Designing a nanobody against a putative phage metallopeptidase

A histidine that begins an HExxH motif, the classic signature of metallopeptidases, marks this site on the target, a putative phage metallopeptidase domain-containing protein from Nitrososphaerota. The binder is a nanobody that meets it with all three CDR loops. Every structure and outcome here is computed, and none is measured.

Target sequence: MDWGFAMARYVRDRSLEEYVKEIGSRAGLVYLDYTRIKCVRSYETRSRSVAARVHSGSRALWTGLGLRPCYVIEFVSEVFDRLSGEDKVEVILHELLHIPRSMGGGLIRHGSLDFRGEVEKLSRRLKGL

Starting nanobody: QVQLVESGGGLVQAGGSLRLSCAASGFTFSRRAMAWYRQAPGKEREWVAAISRRGDNTRYADSVKGRFTISRDNAKNTVYLQMNSLKPEDTAVYYCNVKIIDERSIVSDYWGQGTQVTVSA

A model of the two together, with the target as the first chain:
């Protein structure tokens, strides 16, 4: 056990879930089941540069719990909260792009998709209004 | 490699004007918001102004609002700070800033070397 290690604290944020749903839907990510995408804010993490990450469980976990696979987007509060509104939207879209259309519990890897290019395309849809 | 190079600082009398420039390279300039910060001797670096990637939204710290104007030229990869009605309390090193978010959602801040602005009474 690390005597000097501070444990990260996680808090579910339902308002952020609504915002993620709004951004994703307006960008055209309407194939996602947003009832299966949850948001937590983390505090006191060791990373001072990561803004967000996507989590899911193993297939065995979901089968054992009798649940359809779900996804959790973790927002690192100390980094994410310092971002401009434009950059927050970019981060949200980036994390949603990790979630495959099947929502089967896997994640789309960085090497299999041009995330930067896709985020830019989706961001333009939000501004094209 | 990301590079930000500020210029246009100098010594100016109170009430005068200066225009700062920041030349940017090593990233896609038109896809990033840009900001100016400043640091007076013995004080923490403070935010001054920010501009959206297209230049259509600007924001200012209360202490400079109405006197400073941030702008950008995406064809020249340059952001500007027009400073009018300068006051001695505007004396500081002025820094250009960009935040770059990579594919892992890692946020990196980049800064220039800074340009000195000195406003005499």
């Amino acid at each position: 056990m690390d005597w000097g290690f501070a444990m990260a604290r996680y808090v579910r944020d339902r308002s952020l879930e609504e915002y993620v749903k709004e951004i994703g839907s307006r960008a055209g990510l309407v194939y996602l089941d947003y009832t299966r995408i949850k948001c937590v804010r983390s505090y006191e993490t060791r990373s001072r540069s990561v803004a967000a990450r996507v989590h899911s469980g193993s297939r065995a976990l979901w089968t054992g719990l009798g649940l359809r696979p779900c996804y959790v987007i973790e927002f690192v509060s100390e980094v994410f909260d310092r971002l401009s509104g434009e950059d927050k939207v970019e981060v949200i879209l980036h994390e949603l792009l990790h979630i495959p259309r099947s929502m089967g519990g896997g994640l789309i890897r960085h090497g299999s998709l041009d995330f930067r290019g896709e985020v830019e395309k989706l961001s333009r849809r939000l501004k094209g209004l | 490699q990301v590079q930000l190079v500020e210029s246009g600082g100098g010594l100016v009398q109170a009430g005068g004007s200066l225009r700062l420039s920041c030349a940017a390279s090593g990233f896609t300039f038109s896809r990033r918001a840009m900001a100016w910060y400043r640091q007076a001797p013995g004080k923490e670096r403070e935010w001054v102004a920010a501009i959206s990637r297209r230049g259509d939204n600007t924001r200012y710290a209360d202490s400079v609002k109405g006197r400073f104007t941030i702008s950008r030229d995406n064809a020249k990869n340059t952001v500007y700070l027009q400073m009018n009605s300068l006051k001695p309390e505007d004396t500081a090193v002025y820094y250009c800033n960009v935040k770059i978010i990579d594919e892992r959602s890692i946020v990196s801040d980049y800064w220039g070397q800074g340009t000195q602005v000195t406003v005499s009474a």

Residues are numbered sequentially along each chain, not by an antibody scheme. Each trial alters the running best, which is initially the starting nanobody.

1. What does I106→T do in the binder's CDR3, where isoleucine rests against target S49? The design comes out about level by the score, so I106 stays. Threonine also rests on S49, and binder R31 gains a salt bridge to target E120. Either branched side chain seems adequate here.

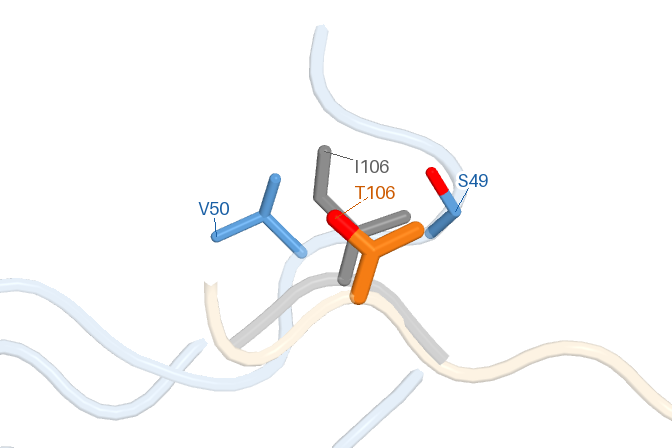
I106→T beside target S49 and V50, with the old side chain gray, the new one orange and target residues blue. Each close-up shows one of several predicted models, with close polar atoms joined by dashes; the discussion ignores those that don't recur across predictions.

2. Binder R54, in CDR2, lies near the likewise positive target K127, so what follows from the charge reversal R54→E? Little changes by the score, and arginine is kept. The glutamate only grazes K127, which may explain the lack of benefit. Binder R31 again pairs with target E120.

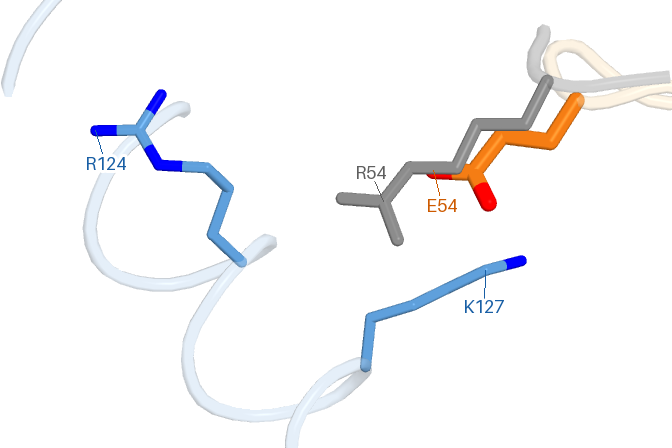
R54→E with target R124 and K127.

3. How does S105→L fare in CDR3, where serine hydrogen-bonds to target E95 and, backbone to backbone, to A51? It is superior by the score and becomes the running best. Leucine keeps the backbone bond and nestles against target A52, V91, E95 and the motif histidine, H94, while binder I101 leaves V91. The added nonpolar packing probably outweighs the lost hydrogen bond.

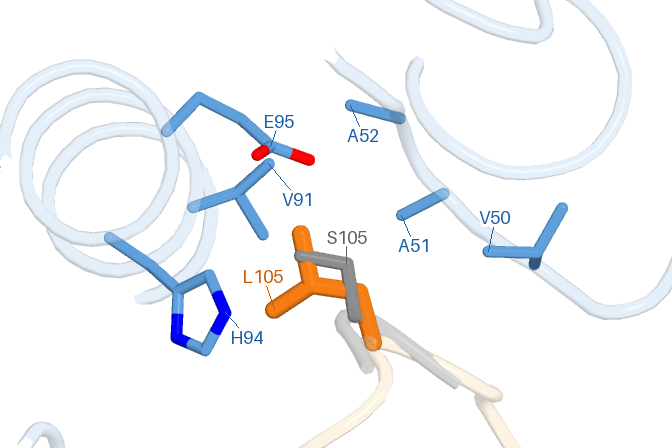
S105→L among target A51, A52, V91, H94 and E95.

4. What if L105→D puts a charge where that leucine meets target A52, V91, H94 and E95? The result is inferior by the score, and leucine stays. Aspartate keeps the A51 bond and hydrogen-bonds to H94, but loses A52 and sits close to E95. Repulsion between the carboxylates is a likely cost.

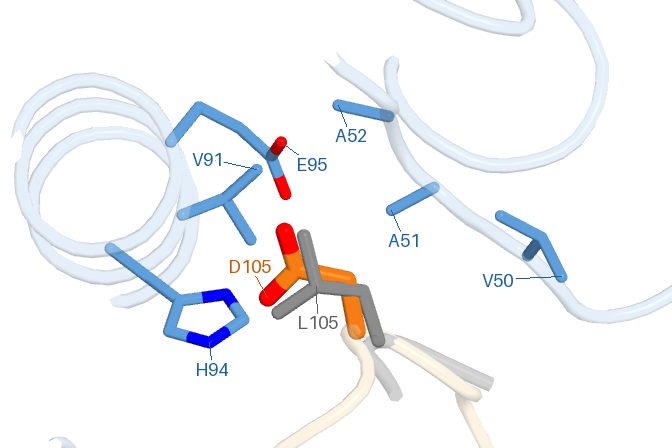
L105→D among target A51, A52, V91, H94 and E95.

5. Binder V107, in CDR3, pairs its backbone with target S49 and leans on V79 and L83; what comes of V107→F? By the score it is far inferior, so valine remains. No reliable binding arrangement is predicted, leaving no contacts to inspect. The ring may be too large for the space.

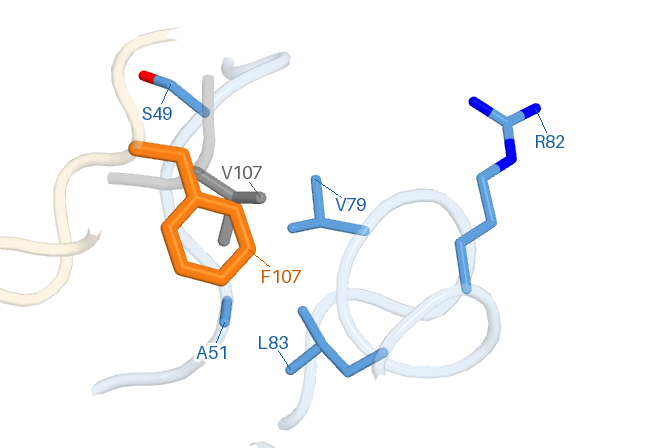
V107→F near target S49, V79 and L83.

6. And how does the same ring do in L105→F, at the leucine lying against target A52, V91, H94 and E95? This replacement is inferior by the score and is dropped. Phenylalanine touches target E90, V91, H94 and V119 but lacks the A51 bond, and binder E103 loses its backbone hydrogen bonds to target H94 and H110. The extra bulk appears to displace the loop.

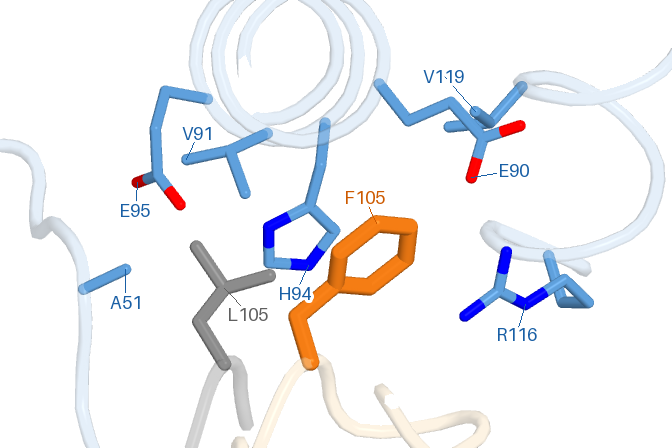
L105→F with target A51, E90, V91, H94 and V119.

7. In CDR2, binder R53 forms salt bridges with target E86 and E90, also packing against E86 and making a backbone hydrogen bond to it. What happens with R53→S? Serine proves superior by the score and joins L105 in the running best. It keeps the backbone bond and adds another hydrogen bond to E86. Perhaps a short polar group fits here at less cost than a long, flexible arginine.

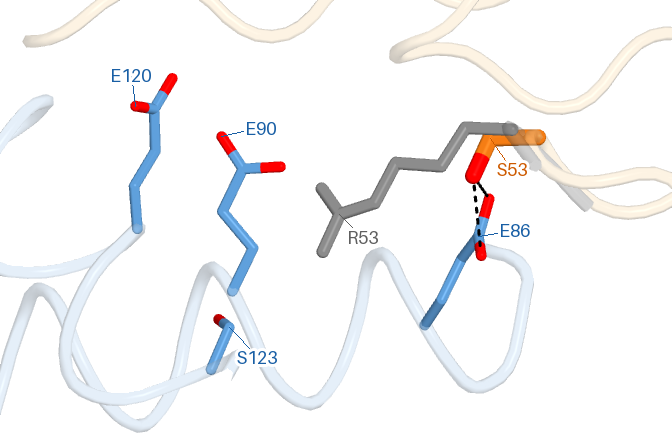
R53→S beside target E86 and E90.

8. What is the effect of I101→H in CDR3, where isoleucine contacts target L83 and D87? The design is far inferior by the score, and I101 is retained. Histidine touches D87 and hydrogen-bonds to target E90, but leaves L83, while binder R32 loses its salt bridges to D87 and E90. The new bond seems a poor trade for those contacts.

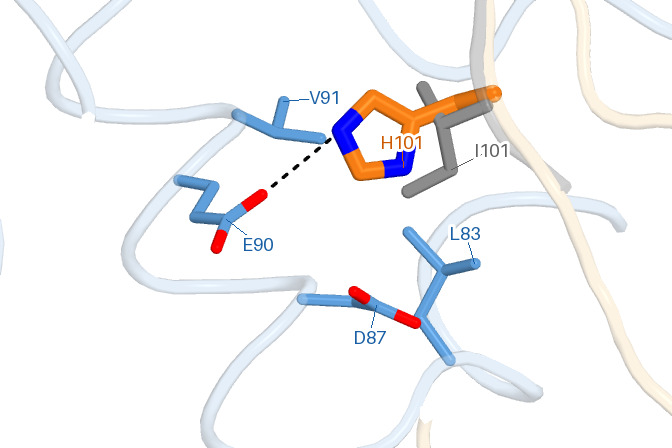
I101→H with target L83, D87, E90 and V91.

9. Binder S52, in CDR2, hardly reaches target E86, so how does the longer, positive side chain of S52→K do? It is inferior by the score, and serine stays. Lysine lies against E86 without forming a salt bridge. The contacts do not explain the decline.

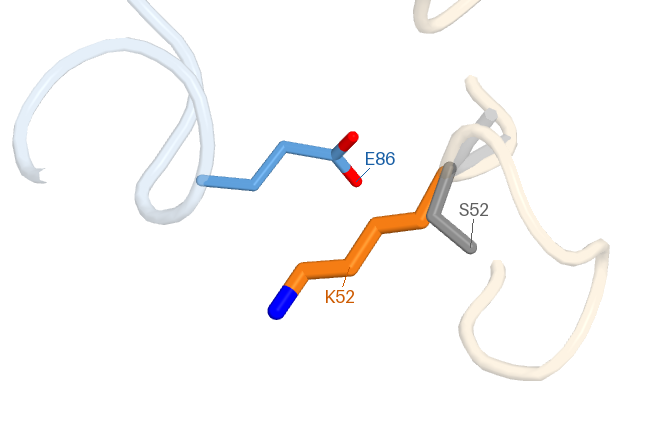
S52→K beside target E86.

10. With S53 now in the binder, what does L105→D do at the leucine touching target A52, V91, H94 and E95? This time it is far inferior by the score, and leucine is kept. Aspartate again bonds to A51 and H94 while approaching E95, suggesting the same repulsion. Its contacts leave the larger drop unexplained.

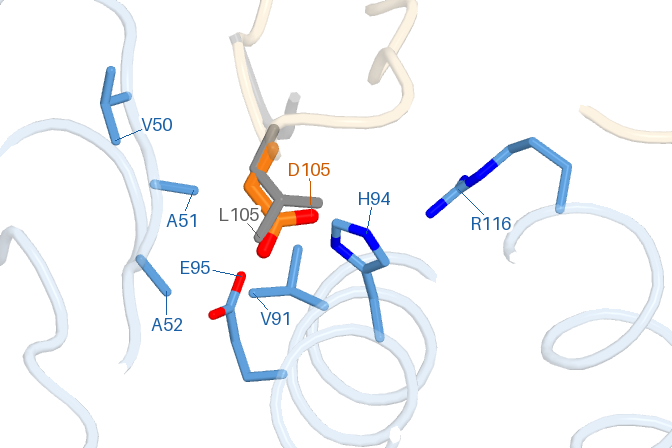
L105→D with target A51, V91, H94, E95 and R116.

11. What about R104→F, at a CDR3 arginine that hydrogen-bonds to target H110? The two designs are roughly equal by the score, so R104 remains. Phenylalanine lies against H110 instead, which suggests that packing can stand in for the polar contact.

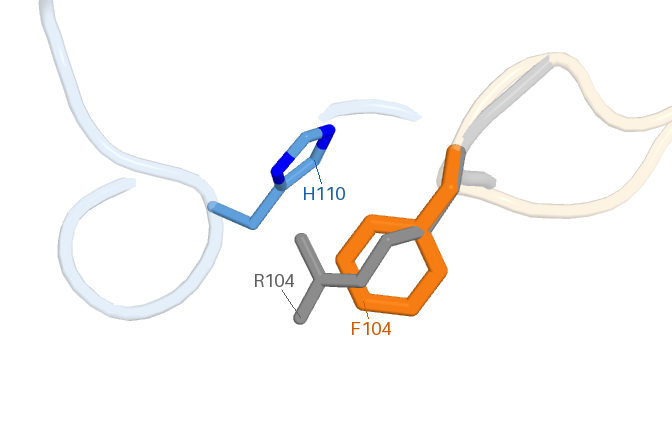
R104→F beside target H110.

12. How does L105→F fare alongside binder S53, again replacing the leucine set against target A52, V91, H94 and E95? Far inferior by the score, it is discarded. The ring loses A51 and meets target E90, H94, F115, R116 and V119. Binder I101 and D102 gain backbone hydrogen bonds to R116, but binder R32 loses its bridge to E90, I101 its packing with L83, and E103 its bond to H94. CDR3 seems to have shifted out of its seat.

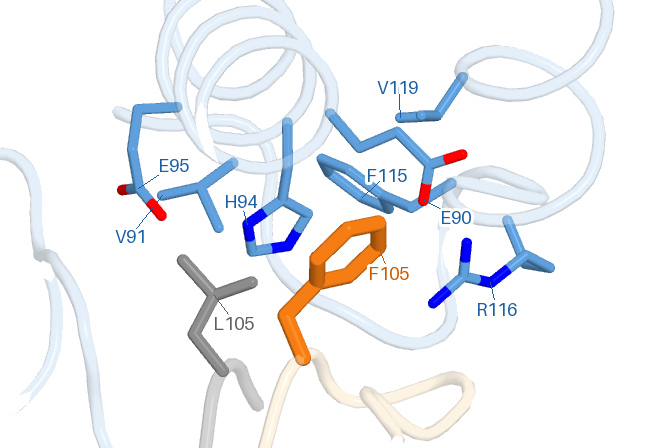
L105→F among target E90, H94, F115, R116 and V119.

13. Binder A33, in CDR1, just brushes target S84 and E86; what does A33→V bring? The design is superior by the score, and V33 enters the running best with S53 and L105. Valine packs against both target residues, and binder R31 settles against target E120. The added methyl groups plausibly fill a small gap.

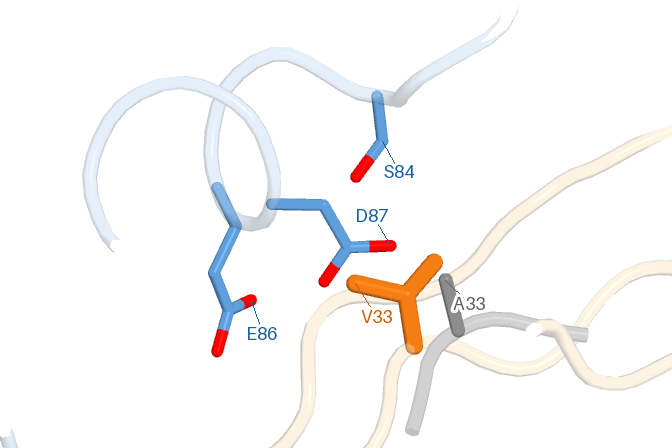
A33→V with target S84, E86 and D87.

14. What follows from D102→H, at a CDR3 aspartate in only marginal contact with target R116? The variant is far inferior by the score, so D102 stays. The complex cannot be predicted with confidence, and the sparse original contact does not explain why. Aspartate might support the loop's shape or offset nearby positive charge.

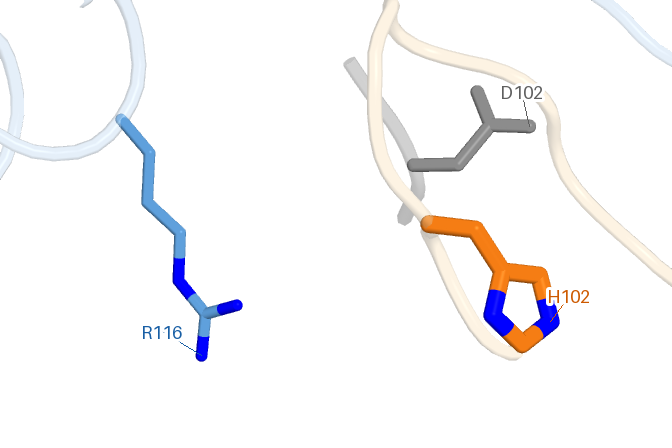
D102→H near target R116.

15. How does a ring bearing a hydroxyl, L105→Y, compare with leucine against target A52, V91, H94 and E95? By the score it is far inferior, leaving the running best unchanged. Tyrosine contacts target E90, V91, H94 and V119 and forfeits the backbone bond to A51. As with phenylalanine, size is the probable obstacle.

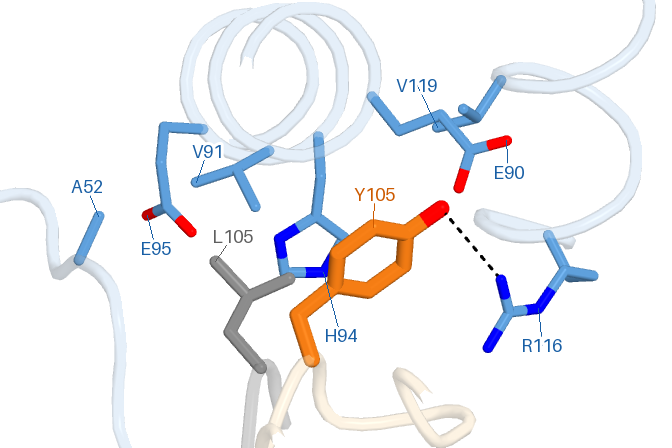
L105→Y among target A52, E90, V91, H94 and V119.

16. Binder K99, in CDR3, lies against target R82, and both are positive. What does the uncharged replacement K99→W do? It turns out far inferior by the score, and lysine is retained. No dependable placement of the binder emerges, so the cause is uncertain, though the bulky indole may not fit.

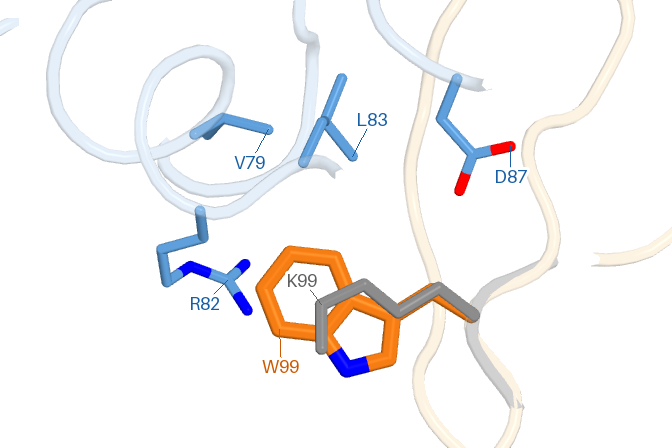
K99→W laid onto the earlier design's pose, with target V79, R82, L83 and D87.

17. What happens with V107→Q, where valine bonds through its backbone to target S49 and sits against V79 and L83? Glutamine is far inferior by the score and is not carried forward. The predicted arrangement is too uncertain to read. A longer, polar side chain probably suits this nonpolar patch poorly, and together with the phenylalanine result it suggests limited room.

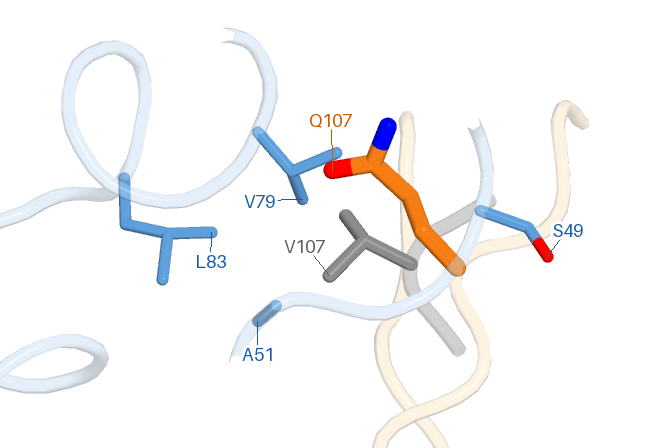
V107→Q near target S49, A51, V79 and L83.

The best design overall carries A33→V/R53→S/S105→L. It is far superior to the start by the score, and its interface is predicted with confidence.

Final nanobody: QVQLVESGGGLVQAGGSLRLSCAASGFTFSRRVMAWYRQAPGKEREWVAAISSRGDNTRYADSVKGRFTISRDNAKNTVYLQMNSLKPEDTAVYYCNVKIIDERLIVSDYWGQGTQVTVSA

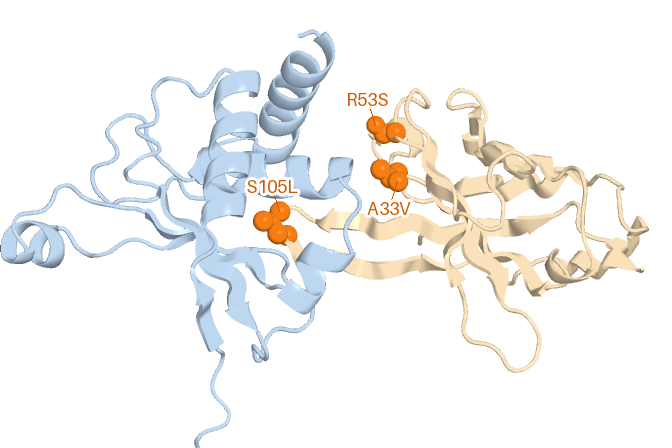
The final complex, with the target pale blue, the binder pale orange and side chains that differ from the start as orange spheres.

What, then, does this target want? The predictions favor a CDR3 held by backbone hydrogen bonds, from binder E103 to target H94 and H110, from L105 to A51, and from V107 to S49. Its packing positions do best with aliphatic side chains: leucine at 105 against target A52, V91, H94 and E95, valine at 107 against V79 and L83, and isoleucine at 101 against D87. Around target E86, they favor modest binder residues, with valine at 33 and serine at 52 and 53.

Salt bridges from binder R31, R32 and D109 to target E120, E90 and R82, respectively, complete the modelled interface, though no trial tests them directly. Binder positions 54, 104 and 106 tolerate the replacements tried. The predictions disfavor an acid or an aromatic ring at 105, phenylalanine or glutamine at 107, histidine at 101 or 102, lysine at 52 and tryptophan at 99. Although the site is rich in acidic residues, a close fit appears to count for more than added positive charge.